Q: The target is deoxyribose-phosphate aldolase from Legionella.

Target sequence: MTIESEYSQTLQCLERDPNQRIVSAEEILTLLDLTLLDTGADEQALSQFVEKITQYPVAAACVYPNHLLHLPRSLPLKRATVVNFPGGVQSLAAVEEDARRAIDEGQADEIDYVFPYTDYLKGKTAHALNHCRTLYQLCRNKQVGFKVILETGAFPSVETLYRACREIIEQGCDFLKTSTGKIAIGATPLAVFTLLKAIYDSNSACGIKVSGGVKQKSHALAFIHLAEYYLDKPVQKSWFRIGASSLLDELIQSP

Starting minibinder sequence: MEEEERERRERRMTKKAYLYFRFYSLTLEFSEENGDDDDEDIEELIEELEEAFEEFVENYDDDDDDDDDDEELEEELEEIFDKFES

Folding the sequences together gives this model.
């Protein structure tokens, strides 16, 4: 059965699933990696962002490395940042240095790492996977969560995406993440299904982070139902995250 | 009465999630049927489809008729795509 054929069958079964759980806006907030990835963010933008993460129980705050120290240290959330972002084209030495500084100086709890997908897709698969393994080991040794951004919209097929996901899981990761949010195609249902399939077929405890274009409660709910159905367990922030900048505003407007 | 209203809102939210999956499937079919080497034109059409879909979902939320037929909703959703075939 092809990935697309299994996807279609899964959606049919999901539509008829009598066990679809009601998921409140409050619960969706607890799955949110609230994101501010704007190099032009001024002090007012950062202050407003800090206000939101203080007031609402999000899972993580995701900011550029130089904004990490703006995040209050007392909040019960994860401090996430990005490396090799967004292009996935930096040297290993540069990415390692950026990750170390983010962890040691910036106190990052989680690193969202852009997989070198351009090199991978050009056939330099061992090179890309070795870089990913190196970053995983660095993060694991410092007890920092490691999320690998595939940039799913850049892959030419779901078969290639699926293979990359399986291989990345073999190197080690705590989450597979769909997208940077910096290219036109972000998280799509087929891409999310493909990541879930790779996690399931690998018999892995790896989680998933859905990011890129998730702007409405209904879209978030669709991905939650898909993940819960396919992996047969309720979502929680330890294995399911949504990366978004505007979704929080949408959730709090709809009581 | 308040619990009946809550259950109605949750059923509508679940249907919106379903409509989103259906919209995506139709967008994929549209892109495959109308895709040429010019990816930029398709991207602009997809953005317009997304806006039309958001308007469609807003109209669904305003409708108090709980007996909407899934086949009628799917036909209405497909009509969005008919407007962009040229």
């Amino acid at each position: 059965m092809t990935i697309e054929s299994e996807y279609s069958q899964t959606l049919q079964c999901l539509e008829r699933d009598p066990n679809q759980r009601i998921v409140s806006a409050e619960e969706i907030l607890t799955l949110l990696d609230l994101t501010l990835l704007d190099t032009g963010a001024d002090e007012q933008a950062l202050s407003q962002f800090v206000e939101k993460i203080t007031q609402y129980p999000v899972a993580a705050a995701c900011v550029y490395p130089n904004h990490l120290l703006h995040l209050p240290r007392s909040l019960p959330l994860k401090r996430a940042t990005v490396v090799n972002f967004p292009g996935g084209v930096q040297s290993l030495a540069a990415v390692e240095e950026d990750a170390r500084r983010a962890i040691d100086e910036g106190q990052a709890d989680e690193i969202d790492y852009v997989f070198p997908y351009t090199d991978y897709l050009k056939g330099k698969t061992a090179h890309a996977l070795n870089h990913c393994r190196t970053l995983y080991q660095l993060c694991r040794n410092k007890q920092v969560g490691f999320k690998v951004i595939l940039e799913t919209g850049a892959f030419p097929s779901v078969e290639t995406l699926y293979r990359a996901c399986r291989e990345i899981i073999e190197q080690g990761c705590d989450f597979l993440k769909t997208s940077t949010g910096k290219i036109a195609i972000g998280a799509t249902p087929l891409a999310v299904f493909t990541l879930l399939k790779a996690i399931y077929d690998s018999n892995s405890a790896c989680g998933i982070k859905v990011s890129g274009g998730v702007k409405q409660k209904s879209h978030a709910l669709a991905f939650i139902h898909l993940a819960e159905y396919y992996l047969d367990k309720p979502v929680q922030k330890s294995w399911f995250r949504i990366g978004a900048s505007s979704l929080l505003d949408e959730l709090i407007q709809s009581p | 009465m308040e619990e009946e209203e809550r259950e109605r809102r949750e059923r509508r939210m679940t249907k919106k999630a379903y409509l989103y999956f259906r919209f995506y499937s139709l967008t994929l079919e549209f892109s495959e049927e109308n895709g040429d080497d010019d990816d930029e034109d398709i991207e602009e059409l997809i953005e317009e489809l997304e806006e039309a879909f958001e308007e469609f979902v807003e109209n669904y939320d305003d409708d108090d008729d709980d007996d909407d037929d899934d086949e009628e909703l799917e036909e209405e959703l497909e009509e969005i795509f008919d407007k962009f075939e040229s």

A: All structures and binding outcomes here are computed from models of the complex, not measured.

Q: What happens when the binder takes Lys16 to Gln, Tyr18 to Trp, Tyr20 to Ala and Ser25 to Asn?

A: This mutant ranks far worse than the start and has no reliable pose. Tyr20 originally lies against the target's Pro189, His219, Ala222 and Phe223, a patch alanine is probably too small to cover. Tyr18's hydrogen bond to target Glu15 may also matter.

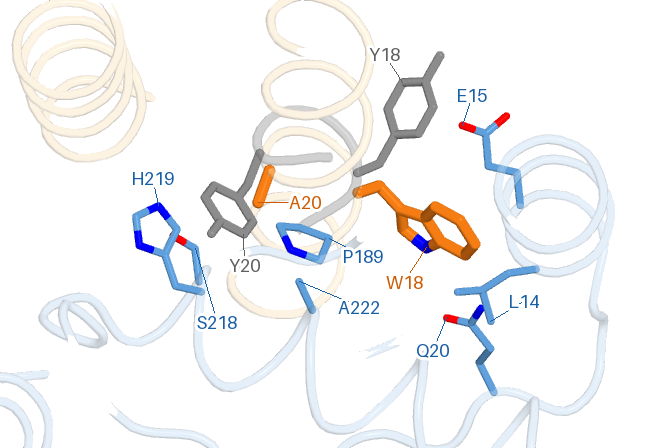
Tyr20 to Ala and Tyr18 to Trp near target Glu15, Pro189 and His219, with old side chains gray, new ones orange and target residues blue. These views use one predicted model apiece and draw its polar contacts as dashes; the text goes by what most predictions agree on, which may be fewer bonds.

Q: What about Thr14 to Leu, Ala17 to Met and Tyr24 to His, in the first helix?

A: The mutant is predicted to bind far better and becomes the best design so far. Leu14 settles against the target's Ile22, while Met17 keeps alanine's contacts with Leu221 and Ala222 and reaches His225. His24 holds target Thr188 and Pro189 but gives up Tyr7 and Leu190. Added hydrophobic contact plausibly helps, though no mutation is tested alone.

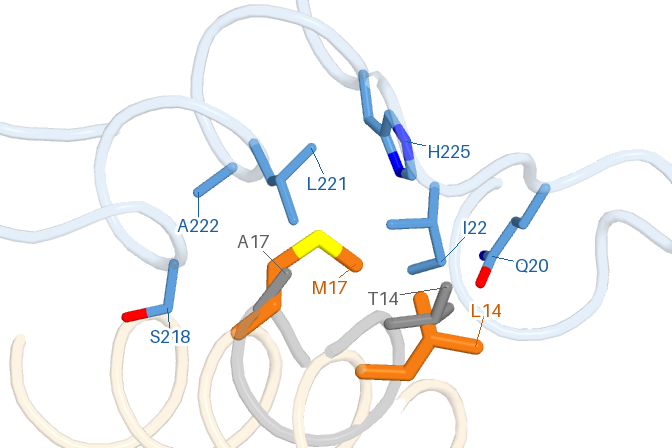
Ala17 to Met and Thr14 to Leu, with target Ile22, Leu221, Ala222 and His225.

Q: With those carried forward, what do Phe21 to Ile and Asp70 to Arg do?

A: They rank far worse. Ile21 keeps the target's Leu11 and Ala222 but loses Leu14 and Pro189, suggesting it cannot fill the ring's space. Arg70, in the third helix, gains a salt bridge to target Glu15.

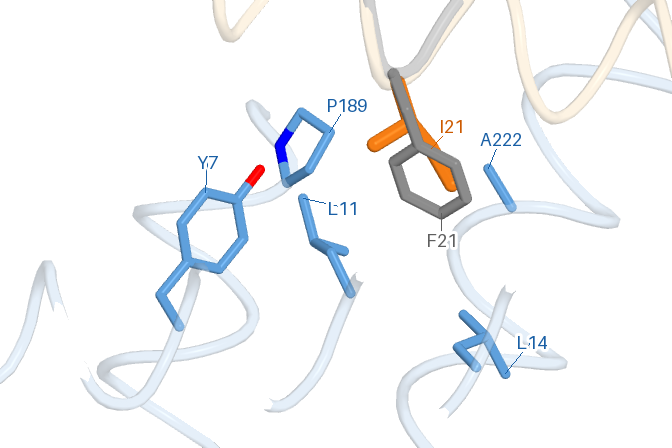
Phe21 to Ile among target Leu11, Leu14, Pro189 and Ala222.

Q: And Glu10 to Asp, Ser31 to Ile, Asp39 to Glu and Ile46 to Met?

A: This mutant ranks better, so all four mutations stay. The contacts do little to explain it: Asp10 and Met46 meet the target's Ile22 and Ile185 as their predecessors do, Glu39 only grazes Ile183, and Ile31 has no lasting contact.

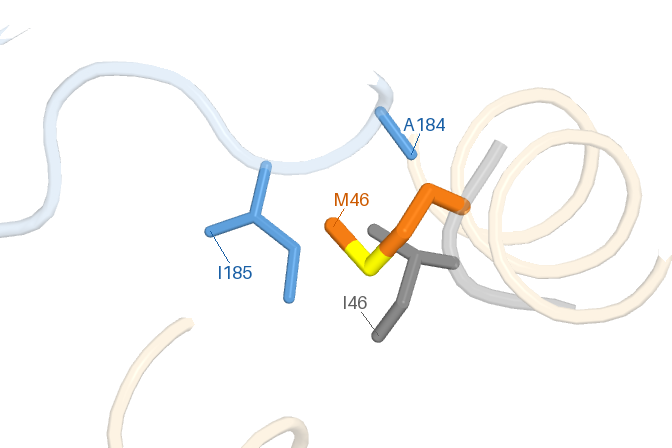
Ile46 to Met beside target Ala184 and Ile185.

Q: How do Met17 to Asn and Ile42 to Val fare?

A: The pair is predicted to bind far worse than the best design so far. Asn17 no longer reaches the target's His225 and puts a polar amide against nonpolar Leu221 and Ala222, a likely cost. Val42, in the second helix, rests on target Ala184, which isoleucine only brushes.

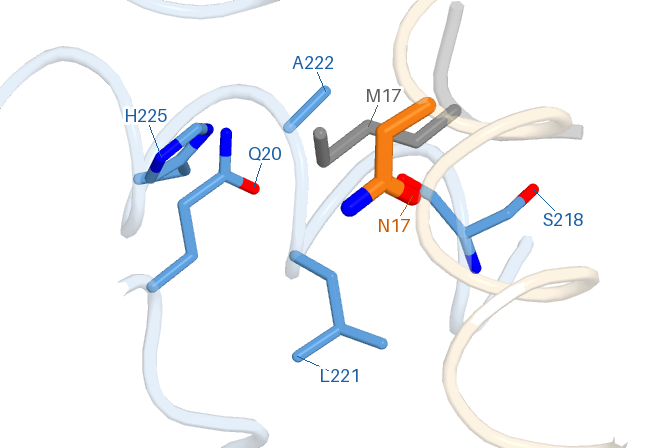
Met17 to Asn, with target Leu221, Ala222 and His225.

Q: What follows from Met17 to Leu, Tyr20 to Val, His24 to Ile and Leu28 to Trp?

A: The mutant ranks far worse. The pose shifts: Val20 loses the target's Ala222 and Phe223, Leu17 loses Leu221, and Ile24 moves onto His219 and Phe223. Trp28 spreads across the target loop around Ile185, but binder Asp10 and Met13 leave target Ile22. The new contacts apparently cannot replace the old fit.

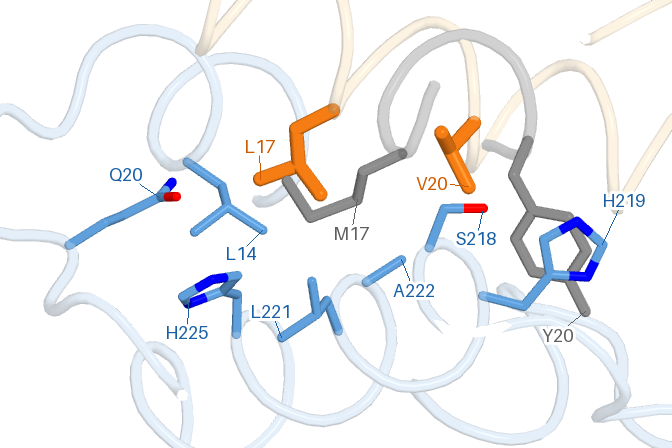
Met17 to Leu and Tyr20 to Val near target His219, Leu221 and Ala222.

Q: What about Leu14 to Ile with Glu54 to Ile?

A: Predicted binding is far worse. Ile14 still meets the target's Ile22, and position 54 loses only a faint touch on Lys215, so the contacts leave the drop unexplained. Isoleucine's branching near the backbone may suit these helices less well.

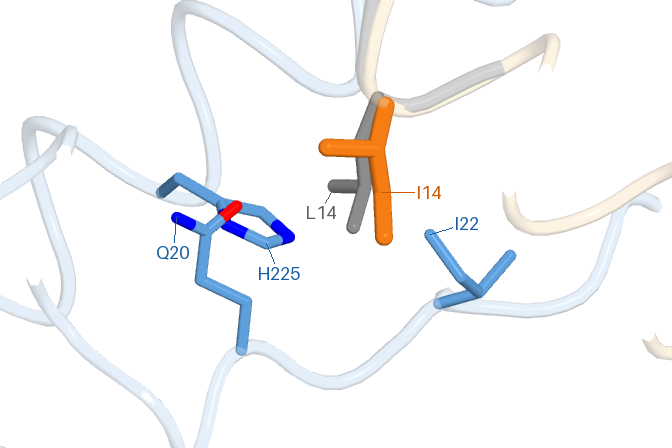
Leu14 to Ile beside target Gln20, Ile22 and His225.

Q: And Tyr20 to Asp, Glu39 to Asp and Ile42 to Asn?

A: These rank far worse, with no dependable pose. Aspartate would put a short, charged group where the ring covers the target's His219, Ala222 and Phe223, probably a poor exchange. The other mutations alter light contacts with the target's Ile183 to Ile185 loop.

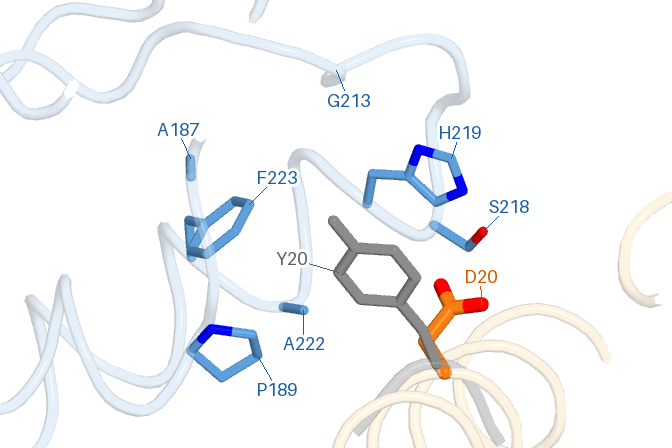
Tyr20 to Asp, laid onto the earlier design's pose, with target His219, Ala222 and Phe223.

Q: What comes of Asp10 to Val, Met13 to Gln, Met17 to Leu and Tyr20 to Met?

A: The mutant is predicted to bind far worse, and its placement is uncertain. Met13 normally lies against the target's Ile22, Lys217, Ser218 and Leu221. Making it polar while replacing Met17 and the Tyr20 ring may disrupt too much of the central packing.

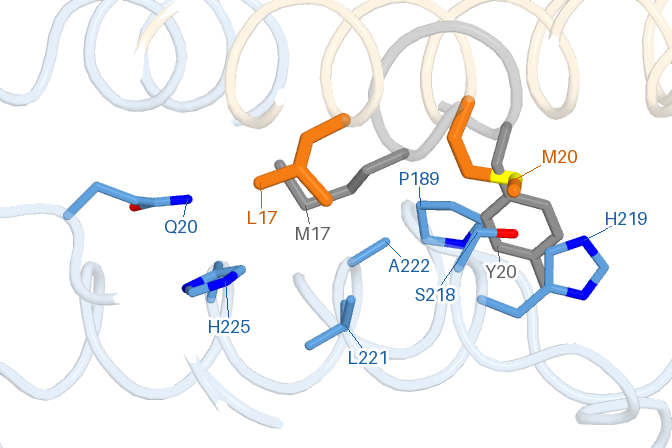
Met17 to Leu and Tyr20 to Met, with target His219, Leu221, Ala222 and His225.

Q: How about His24 to Arg, Ile31 to Val and Met46 to Leu?

A: The ranking is far worse, and no trustworthy pose emerges. His24 sits against the target's Thr188 and Pro189, where a long, charged arginine may fit badly. Replacing Met46, which contacts target Ile185, could also contribute.

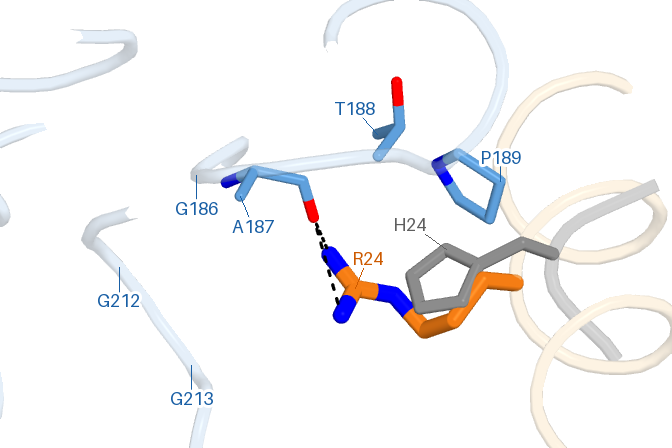
His24 to Arg beside target Thr188 and Pro189.

Q: What do Asp10 to Asn, Phe21 to Ile and Glu54 to Pro give?

A: This mutant ranks worse. Asn10 keeps the target's Ile22, but Ile21 again loses Pro189. Pro54 drops the faint contact with target Lys215 and may distort the binder's second helix, since proline lacks a backbone hydrogen bond donor.

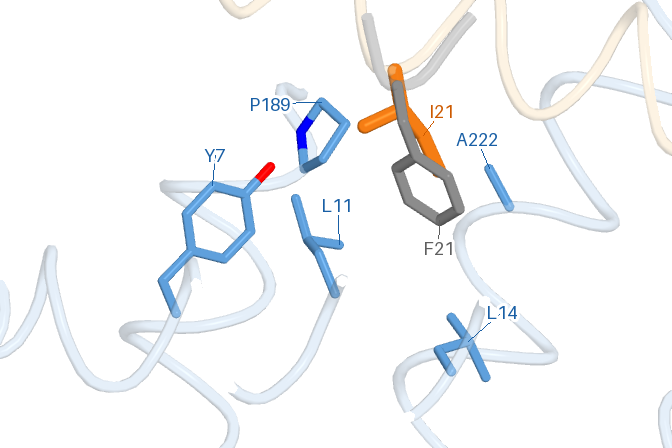
Phe21 to Ile, with target Leu11, Pro189 and Ala222.

Q: And Met17 to Phe, Tyr18 to His and Glu43 to Leu?

A: Together they are predicted to bind far worse. Each keeps its target partners: Phe17 has Leu221, Ala222 and His225, His18 has Glu15, and Leu43 has Ala184. Binder Met46 loses target Ile185, but the cause is unclear. A rigid ring at 17 may fit less comfortably than flexible methionine.

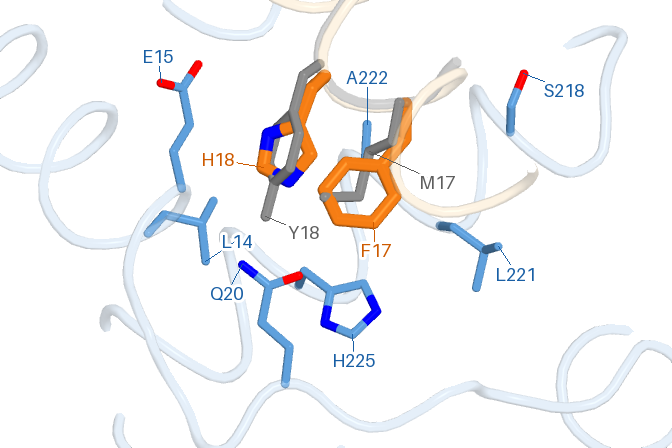
Met17 to Phe and Tyr18 to His near target Glu15, Leu221 and His225.

Q: What happens with Glu43 to Arg and Asp70 to Arg?

A: The mutant ranks better and becomes the best design so far. Arg70 forms a salt bridge with the target's Glu15, where aspartate has no stable contact. Arg43 only skims target Lys182 to Ala184, while binder Glu39 gains a hydrogen bond to Ala184's backbone and Ile42 packs against that residue. Charge pairing plausibly helps, which also casts suspicion on Ile21 in the earlier Arg70 mutant.

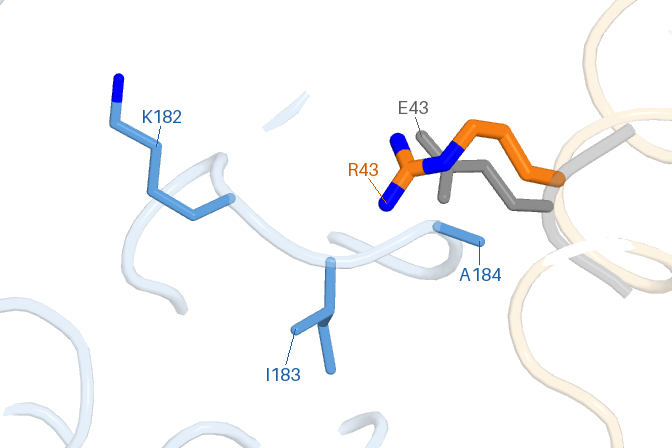
Glu43 to Arg beside target Lys182, Ile183 and Ala184.

Q: Keeping both arginines, what about Leu14 to Phe and Glu54 to Phe?

A: The pair is predicted to bind worse. Phe14 adds the target's Gln20 and His225 to its Ile22 contact, and Phe54 reaches Gln216. These new partners are polar and may offer nonpolar rings little benefit.

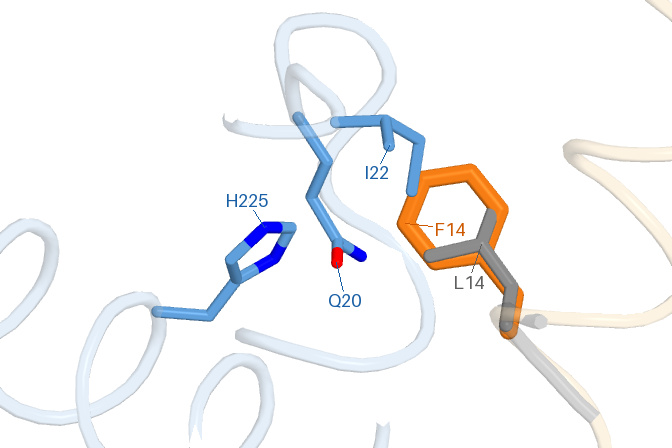
Leu14 to Phe, with target Gln20, Ile22 and His225.

Q: How do Met17 to Leu, Tyr18 to Phe, Phe21 to Glu and Glu39 to Arg do?

A: They rank far worse, leaving the pose unresolved. Glu21 would bring charge among the target's nonpolar Leu11, Pro189 and Ala222, probably a heavy penalty. Phe18 also lacks the hydroxyl that could maintain tyrosine's hydrogen bond to target Gln20.

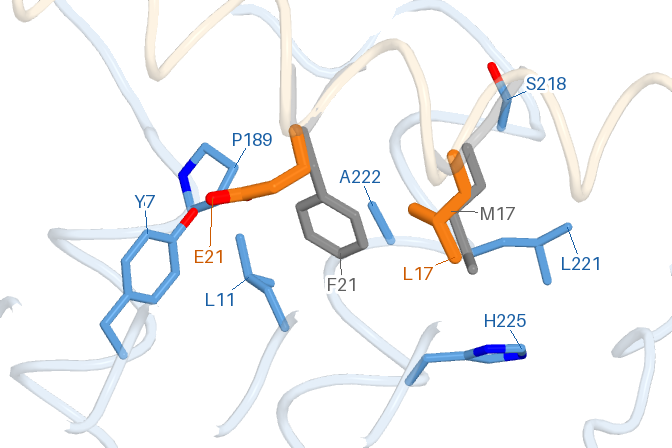
Met17 to Leu and Phe21 to Glu, laid onto the earlier design's pose, with target Leu11, Pro189, Leu221 and Ala222.

Q: And Tyr18 to Arg, Leu28 to Met and Val57 to Glu?

A: This mutant ranks about the same and is not carried forward. Arg18 stays against the target's Glu15 but loses the Gln20 hydrogen bond, and Met28 makes only glancing contact. Glu57 hydrogen bonds to target Gln216 and binder Glu54 pairs with Lys215, so gains and losses may cancel.

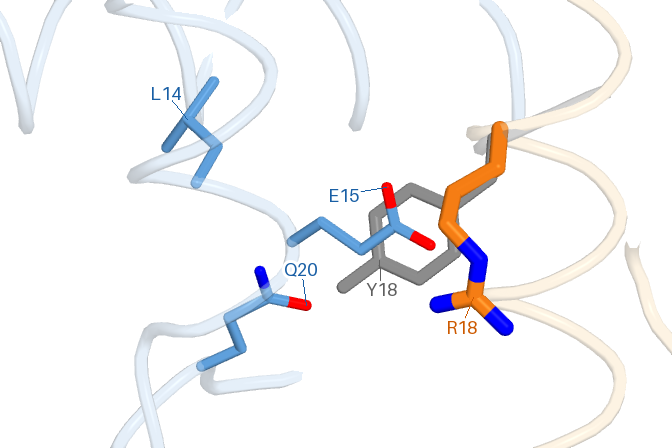
Tyr18 to Arg beside target Leu14, Glu15 and Gln20.

Q: Which design is best overall?

A: The mutant that adds Arg43 and Arg70. It also carries Asp10, Leu14, Met17, His24, Ile31, Glu39 and Met46, and is predicted to bind far better than the start, with a confidently modelled interface.

Final sequence: MEEEERERRDRRMLKKMYLYFRFHSLTLEFIEENGDDDEEDIRELMEELEEAFEEFVENYDDDDDDDDDREELEEELEEIFDKFES

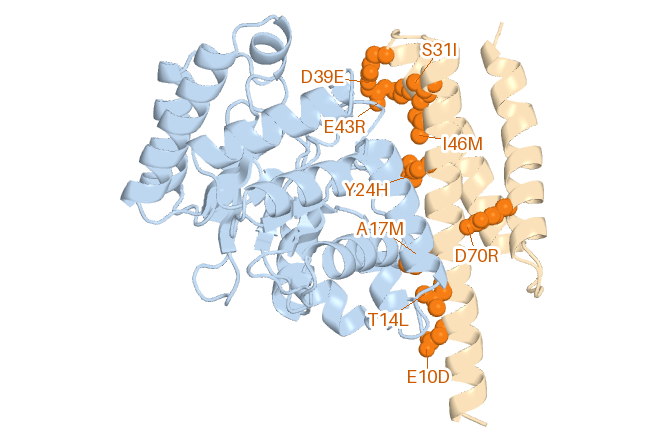
The whole final complex, with the target pale blue, the binder pale orange and side chains that differ from the start as orange spheres.

Q: What does this target want from a binder?

A: The predictions favor a largely hydrophobic face on the binder's first helix. Met13 and Met17 lay flexible chains over the target's Leu221, and Leu14 meets Ile22. Tyr20 supplies a ring against target His219, Ala222 and Phe223, Phe21 another against Leu11 and Pro189, and the compact His24 also contacts Pro189.

Around that core, they favor a positive Arg70 opposite target Glu15, and Glu39 and Ile42 along the Ile183 to Ile185 loop. Position 18 appears to tolerate tyrosine or arginine.

The predictions argue against losing the rings at 20 and 21, putting polar or charged groups into the core, and adding bulk merely to gain contacts. Every mutant that replaces Leu14, Met17, Tyr20 or Phe21 ranks worse, though the mutations always come in groups, so each position's share remains an inference.